# A nanobody against an ABM domain-containing protein

The target was an ABM domain-containing protein from Rhodobacterales.

Target sequence: MFVVTVTFTLKPGKRSAFLPLMVENASTSLRGEPGCQQFDVCLGDDPETVFLYEVYDDSMAFSAHLESAHFQSFDTAVADMIATKVVHQYSEVIR

Starting nanobody, numbered sequentially along the chain: DVQLVESGGGLVQPGGSLRLSCAASESIDSYYGMAWYRQGPGEQRELVAVITSDGTTKYADSVKGRFTISRDNAKNMVYLLMSNLRPEDTAVYYCNRGYRGPWGQGTQVTVSS

Every structure and binding outcome that follows was predicted by computation, and none was measured.

## The three CDR loops

We began with Arg100Tyr in the binder's CDR3. The starting design could not be placed reliably on the target, so Arg100 had no known partners. The mutant underperformed in silico. Its placement was equally uncertain, leaving no contacts to explain the result.

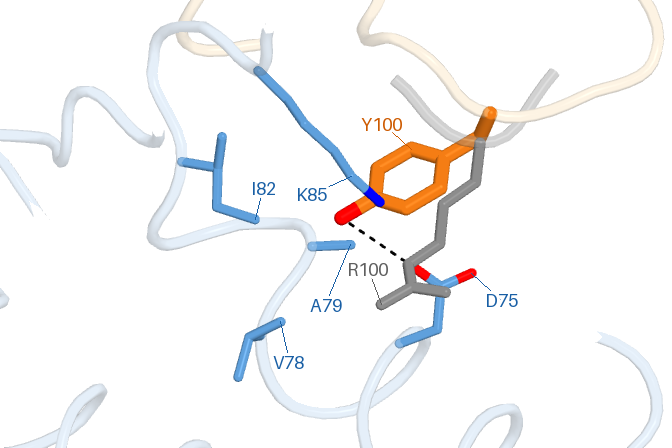
Arg100Tyr near target Asp75, Val78, Ala79, Ile82 and Lys85, with the old binder laid onto the new pose; close-ups show the old side chain in gray, the new in orange and target residues in blue. Each close-up shows one of several predicted models, with close polar atoms joined by dashes; the discussion ignores those that don't recur across predictions.

Round two tried Tyr32Phe + Lys58Arg, in CDR1 and CDR2, where neither original residue had dependable contacts. Computed binding went down. The pose remained unsettled, and we could not separate the two mutations' effects.

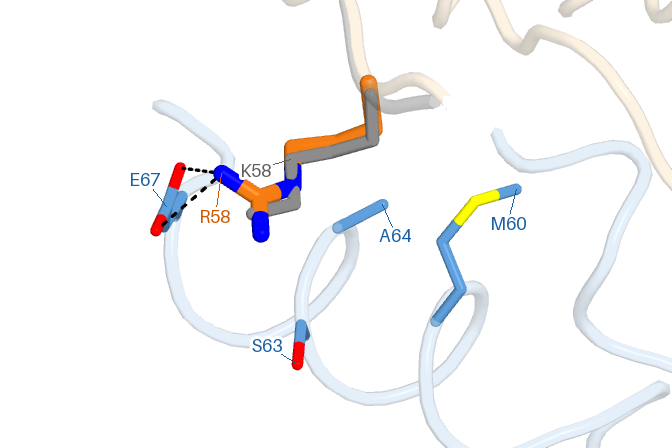
Lys58Arg with target Met60, Ser63, Ala64 and Glu67.

Next came Gly33Ser, adding a small side chain at a CDR1 position with no established partner. The modelled interaction got weaker. Again there was no trustworthy structure from which to read a cause.

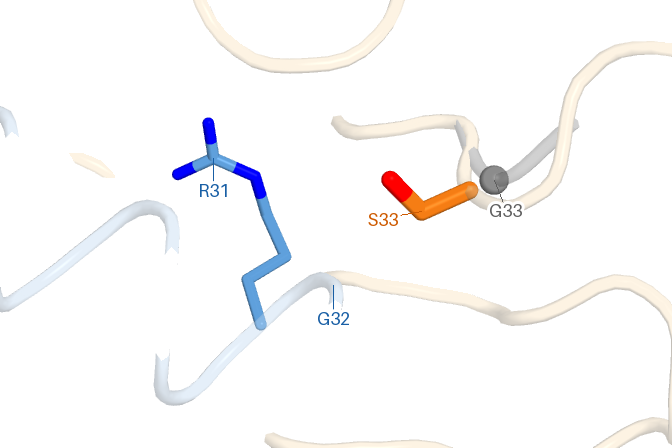
Gly33Ser with target Arg31 and Gly32, the old binder laid onto the new pose.

Round four, Lys58Ser, shortened a CDR2 side chain whose contacts were still unknown. Computed binding stayed about level. With neither version convincingly docked, this said little about the lysine, and the starting design remained the current lead.

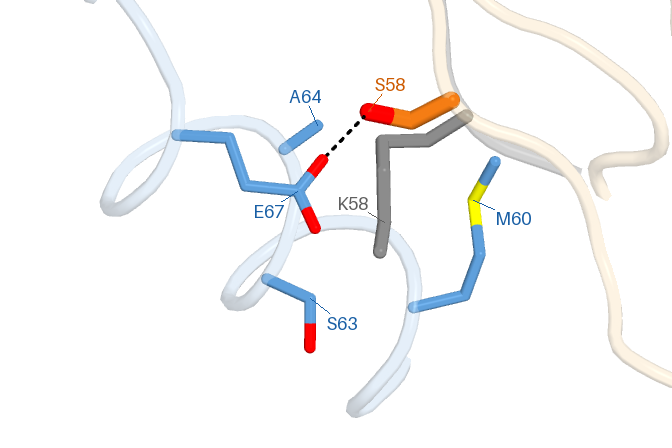
Lys58Ser with target Met60, Ser63, Ala64 and Glu67.

## CDR2 and CDR3

In round five, Thr52Ile replaced a CDR2 threonine that had no assignable contacts. The mutant outperformed the start in silico and became the current lead. Now there was a credible pose, with Ile52 resting against target Glu33 and Ser68, both in loops. Isoleucine keeps threonine's branched shape but is larger and nonpolar, so it probably filled the space between them more snugly.

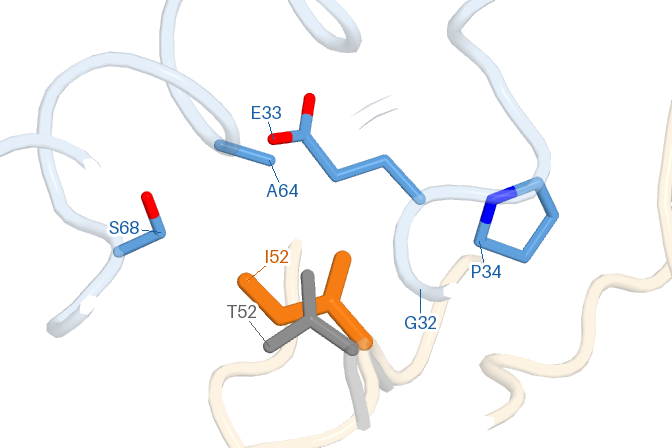
Thr52Ile with target Gly32, Glu33, Pro34, Ala64 and Ser68.

Round six brought Tyr99Arg in CDR3, where the tyrosine lay against target Gln37 and Asp57. The modelled interaction got stronger, and the mutation was carried forward. Arg99 formed a salt bridge with Asp57, while the Gln37 contact disappeared and the binder's framework Tyr37 lost its hydrogen bond and packing with Asp57. Pairing that carboxylate with a positive charge apparently outweighed those losses.

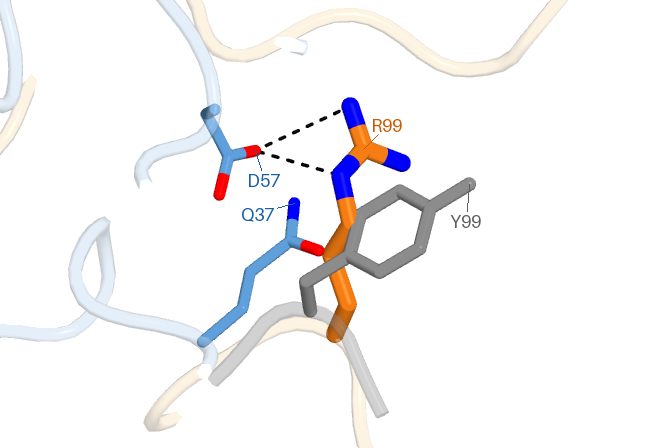
Tyr99Arg with target Gln37 and Asp57.

Then came Thr56Lys + Tyr59Gln in CDR2. Thr56 only grazed target Glu67, and Tyr59 only grazed target Met60. Computed binding went up, and both mutations joined the current lead. Lys56 made fuller contact with Glu67, Gln59 stayed marginal, and binder Gly33 gained a backbone-to-backbone hydrogen bond with target Arg31. A lysine beside a glutamate makes electrostatic sense, but neither mutation could be credited alone.

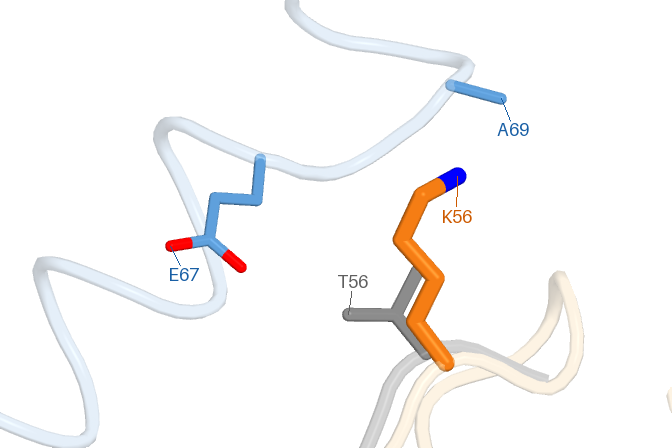
Thr56Lys with target Glu67 and Ala69.

Round eight tested Ser53His. This CDR2 serine sat against target Gly32, and their backbones shared a hydrogen bond. The modelled interaction got much weaker. Yet His53 kept that bond, reached target Thr28 and His70, and hydrogen-bonded to the latter. Elsewhere, the bond between binder Gly33 and target Arg31 vanished. Accommodating the ring may have nudged CDR1 out of position, at a cost the new contacts did not repay.

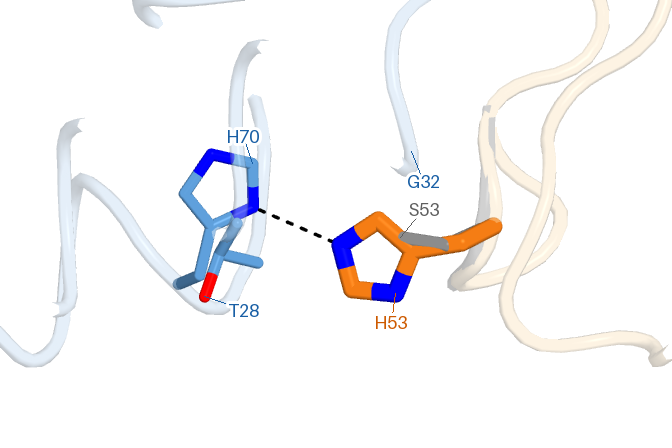
Ser53His with target Thr28, Gly32 and His70.

With Ile52Tyr, we revisited the residue lodged against target Glu33 and Ser68. Computed binding fell sharply. The model could no longer settle on a placement. Taken with the threonine result, this suggested a space suited to a medium-sized nonpolar side chain and too tight for an aromatic ring.

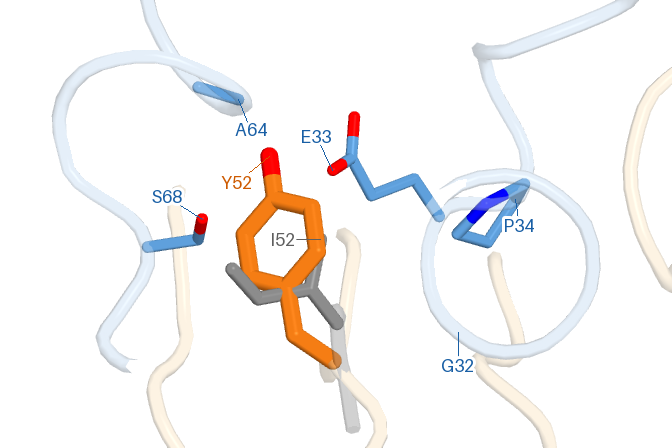
Ile52Tyr with target Gly32, Glu33, Pro34, Ala64 and Ser68.

## CDR1 and target Arg31

Round ten tried Tyr32Phe alone, removing the hydroxyl from a CDR1 ring that leaned on target Arg31. It underperformed the current lead by a wide margin in silico. Phe32 still touched Arg31, and binder Tyr37 regained its hydrogen bond to target Asp57, but binder Gly33 lost its backbone bond to Arg31. The hydroxyl had shown no bond to the target, so the contacts did not fully explain the drop. It may have helped position the loop.

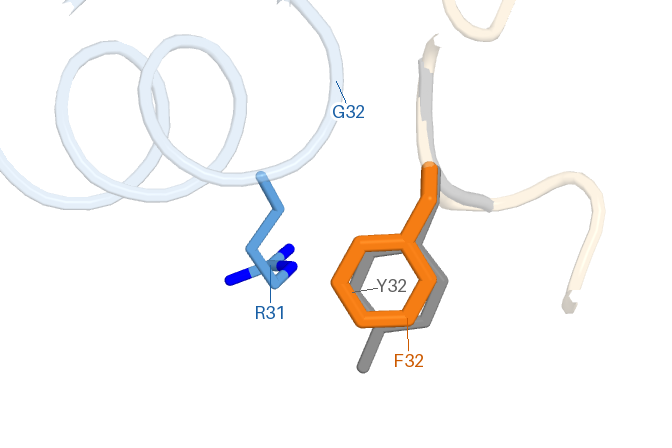
Tyr32Phe with target Arg31 and Gly32.

Round eleven combined Tyr31Ile + Lys56Thr. In CDR1, Tyr31 lay against target Arg31 and hydrogen-bonded to it, while CDR2's Lys56 contacted target Glu67. The modelled interaction got weaker. Ile31 still touched Arg31 without the hydrogen bond, and Thr56 only brushed Glu67. Binder Gly33 lost its backbone bond, although binder Arg100 gained a hydrogen bond to the backbone of target Cys36. Either mutation, or both, could have been responsible.

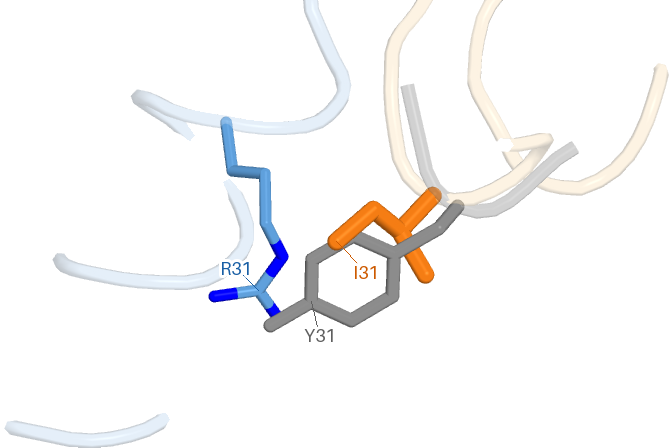
Tyr31Ile with target Arg31.

## Around target Pro34

Next was Gly98Leu, at a CDR3 glycine in light contact with target Pro34. Computed binding went down steeply. No dependable pose survived. The leucine may have lacked room, or the loop may have needed a backbone shape that glycine adopts more easily.

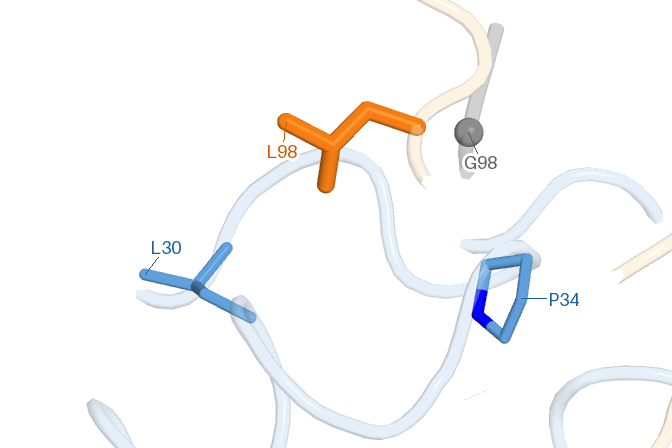
Gly98Leu with target Leu30 and Pro34.

Round thirteen introduced Val50Arg in CDR2, where the valine skimmed target Pro34, Gly35, Met60 and Ala64. The modelled interaction became far weaker, and the binder lost its defined placement. Those neighbors form a largely nonpolar patch, which probably offered a long, charged side chain neither space nor a partner.

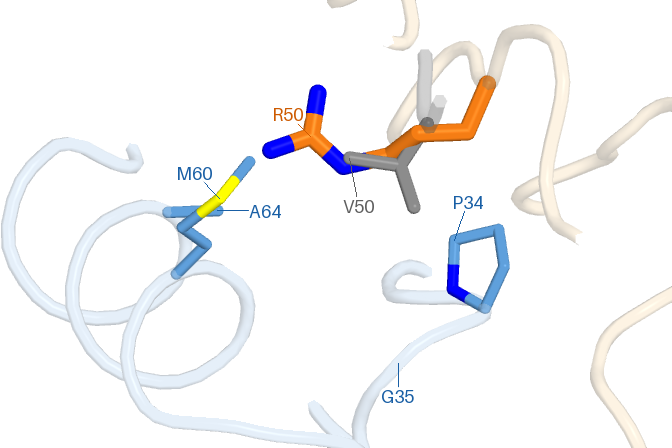
Val50Arg with target Pro34, Gly35, Met60 and Ala64.

## The target's Arg31 to Pro34 stretch

In round fourteen, Tyr31Asp replaced the CDR1 tyrosine that touched and hydrogen-bonded to target Arg31. This design outperformed the current lead in silico and took its place. Asp31 made only glancing contact with target Arg31 and Gly32, with no salt bridge, so direct contacts did not explain the gain. A negative charge near the arginine may have helped at a distance, something neither tyrosine nor isoleucine could offer.

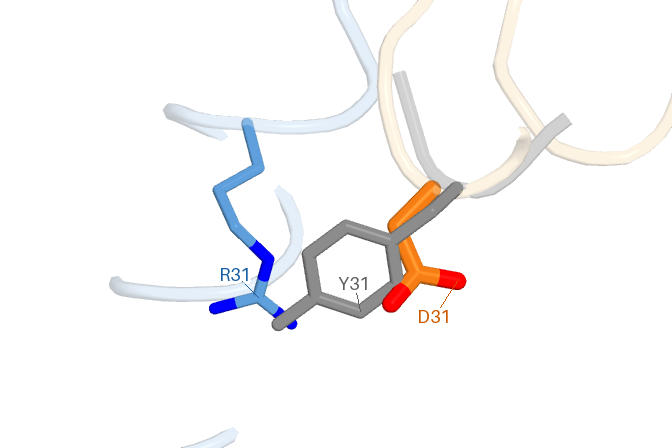
Tyr31Asp with target Arg31.

Round fifteen tried Gly33Pro, at the CDR1 residue whose backbone bonded to that of target Arg31. Computed binding dropped a long way, and the pose became unreliable. Proline restricts the backbone and has no amide hydrogen to donate, either of which could have disrupted this close approach.

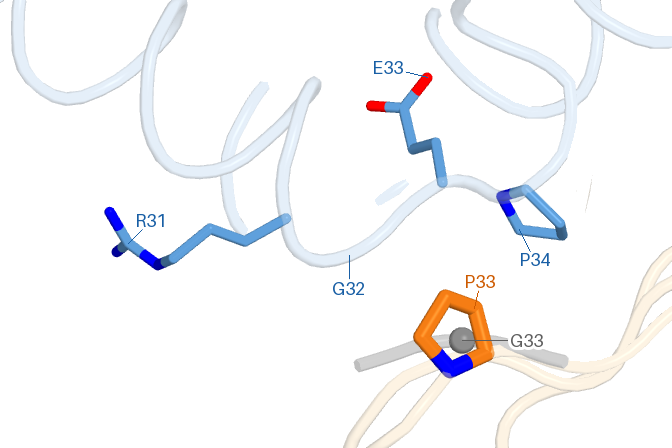
Gly33Pro with target Arg31, Gly32, Glu33 and Pro34.

Gly33Thr changed the same glycine, again starting from its backbone bond to target Arg31. The mutant underperformed badly in silico. The pose shifted, with Thr33 bonding to the backbone of target Gly32 and resting on Pro34. Binder Tyr32 gained contact with Gly32, and binder Tyr37 with Pro34, including a hydrogen bond. But binder Ile52 lost target Glu33, and binder Ser53 lost its hold on Gly32. Since serine and proline had also fared poorly, position 33 seemed to favor having no side chain.

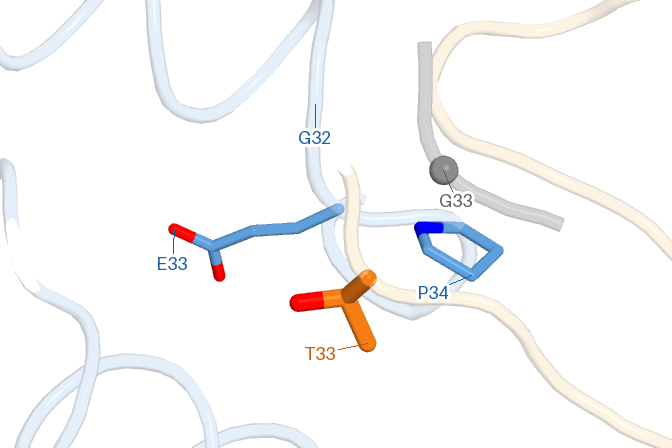
Gly33Thr with target Gly32, Glu33 and Pro34.

Round seventeen, Gly98Val, returned to the CDR3 glycine at the edge of target Pro34. The modelled interaction weakened greatly. Val98 still only brushed Pro34, while binder Asp31 and Gly33 gained backbone bonds to target Gly32, and binder Tyr37 bonded to target Asp57. Those additions did not account for the decline. As with leucine, crowding or backbone strain was a plausible cause.

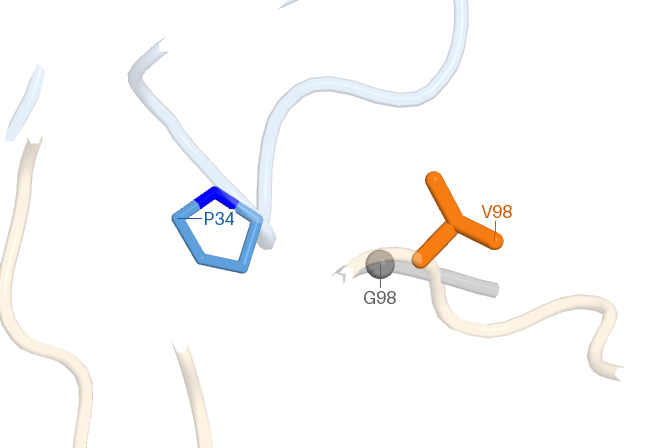
Gly98Val with target Pro34.

## The whole interface

The best design came from round fourteen and carried Tyr31Asp + Thr52Ile + Thr56Lys + Tyr59Gln + Tyr99Arg. It far outperformed the start in silico, with a confidently predicted interface.

Final sequence: DVQLVESGGGLVQPGGSLRLSCAASESIDSDYGMAWYRQGPGEQRELVAVIISDGKTKQADSVKGRFTISRDNAKNMVYLLMSNLRPEDTAVYYCNRGRRGPWGQGTQVTVSS

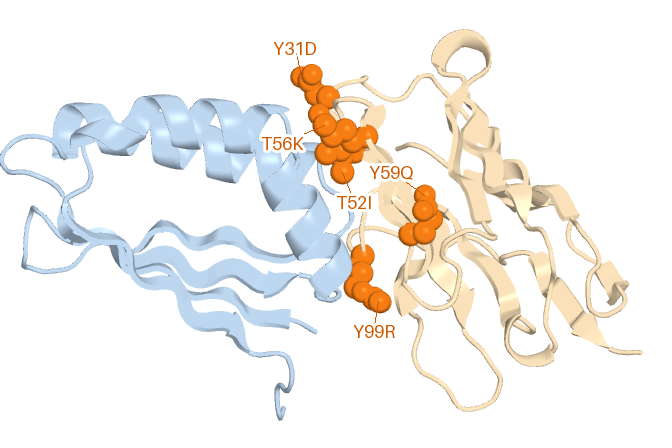
The final complex, with the target in pale blue, the binder in pale orange and side chains that differ from the start as orange spheres.

So what did this target want? Along its Arg31 to Pro34 stretch, the predictions favored a close backbone fit. Binder Gly33 and Ser53 hydrogen-bonded to the backbones of target Arg31 and Gly32, while binder Tyr32 lay against Arg31 and Ala35 against Pro34. They favored glycine at binder positions 33 and 98, a small residue at 53, tyrosine at 32 and aspartate at 31. At 52, they favored a medium-sized nonpolar side chain against target Glu33 and Ser68.

At the target's acidic residues, the predictions favored positive charge. Binder Arg99 paired with Asp57, while binder Lys56 and Lys58 met Glu67. Lys58 supplied that salt bridge, hydrogen-bonded to target Ser63 and lay along Met60 and Ala64, though it was never varied once the pose had settled. Two untested binder residues completed the interface: framework Leu47 against target Asp57 and Met60, and Asp54 bonded to the backbone of target Ala69.

The predictions disfavored adding side chains at binder positions 33 and 98, rings at 52 and 53, a long charged residue at 50, and removal of the Tyr32 hydroxyl. Overall, they favored a compact fit with complementary charges, and extra contacts did not compensate when that fit was disturbed.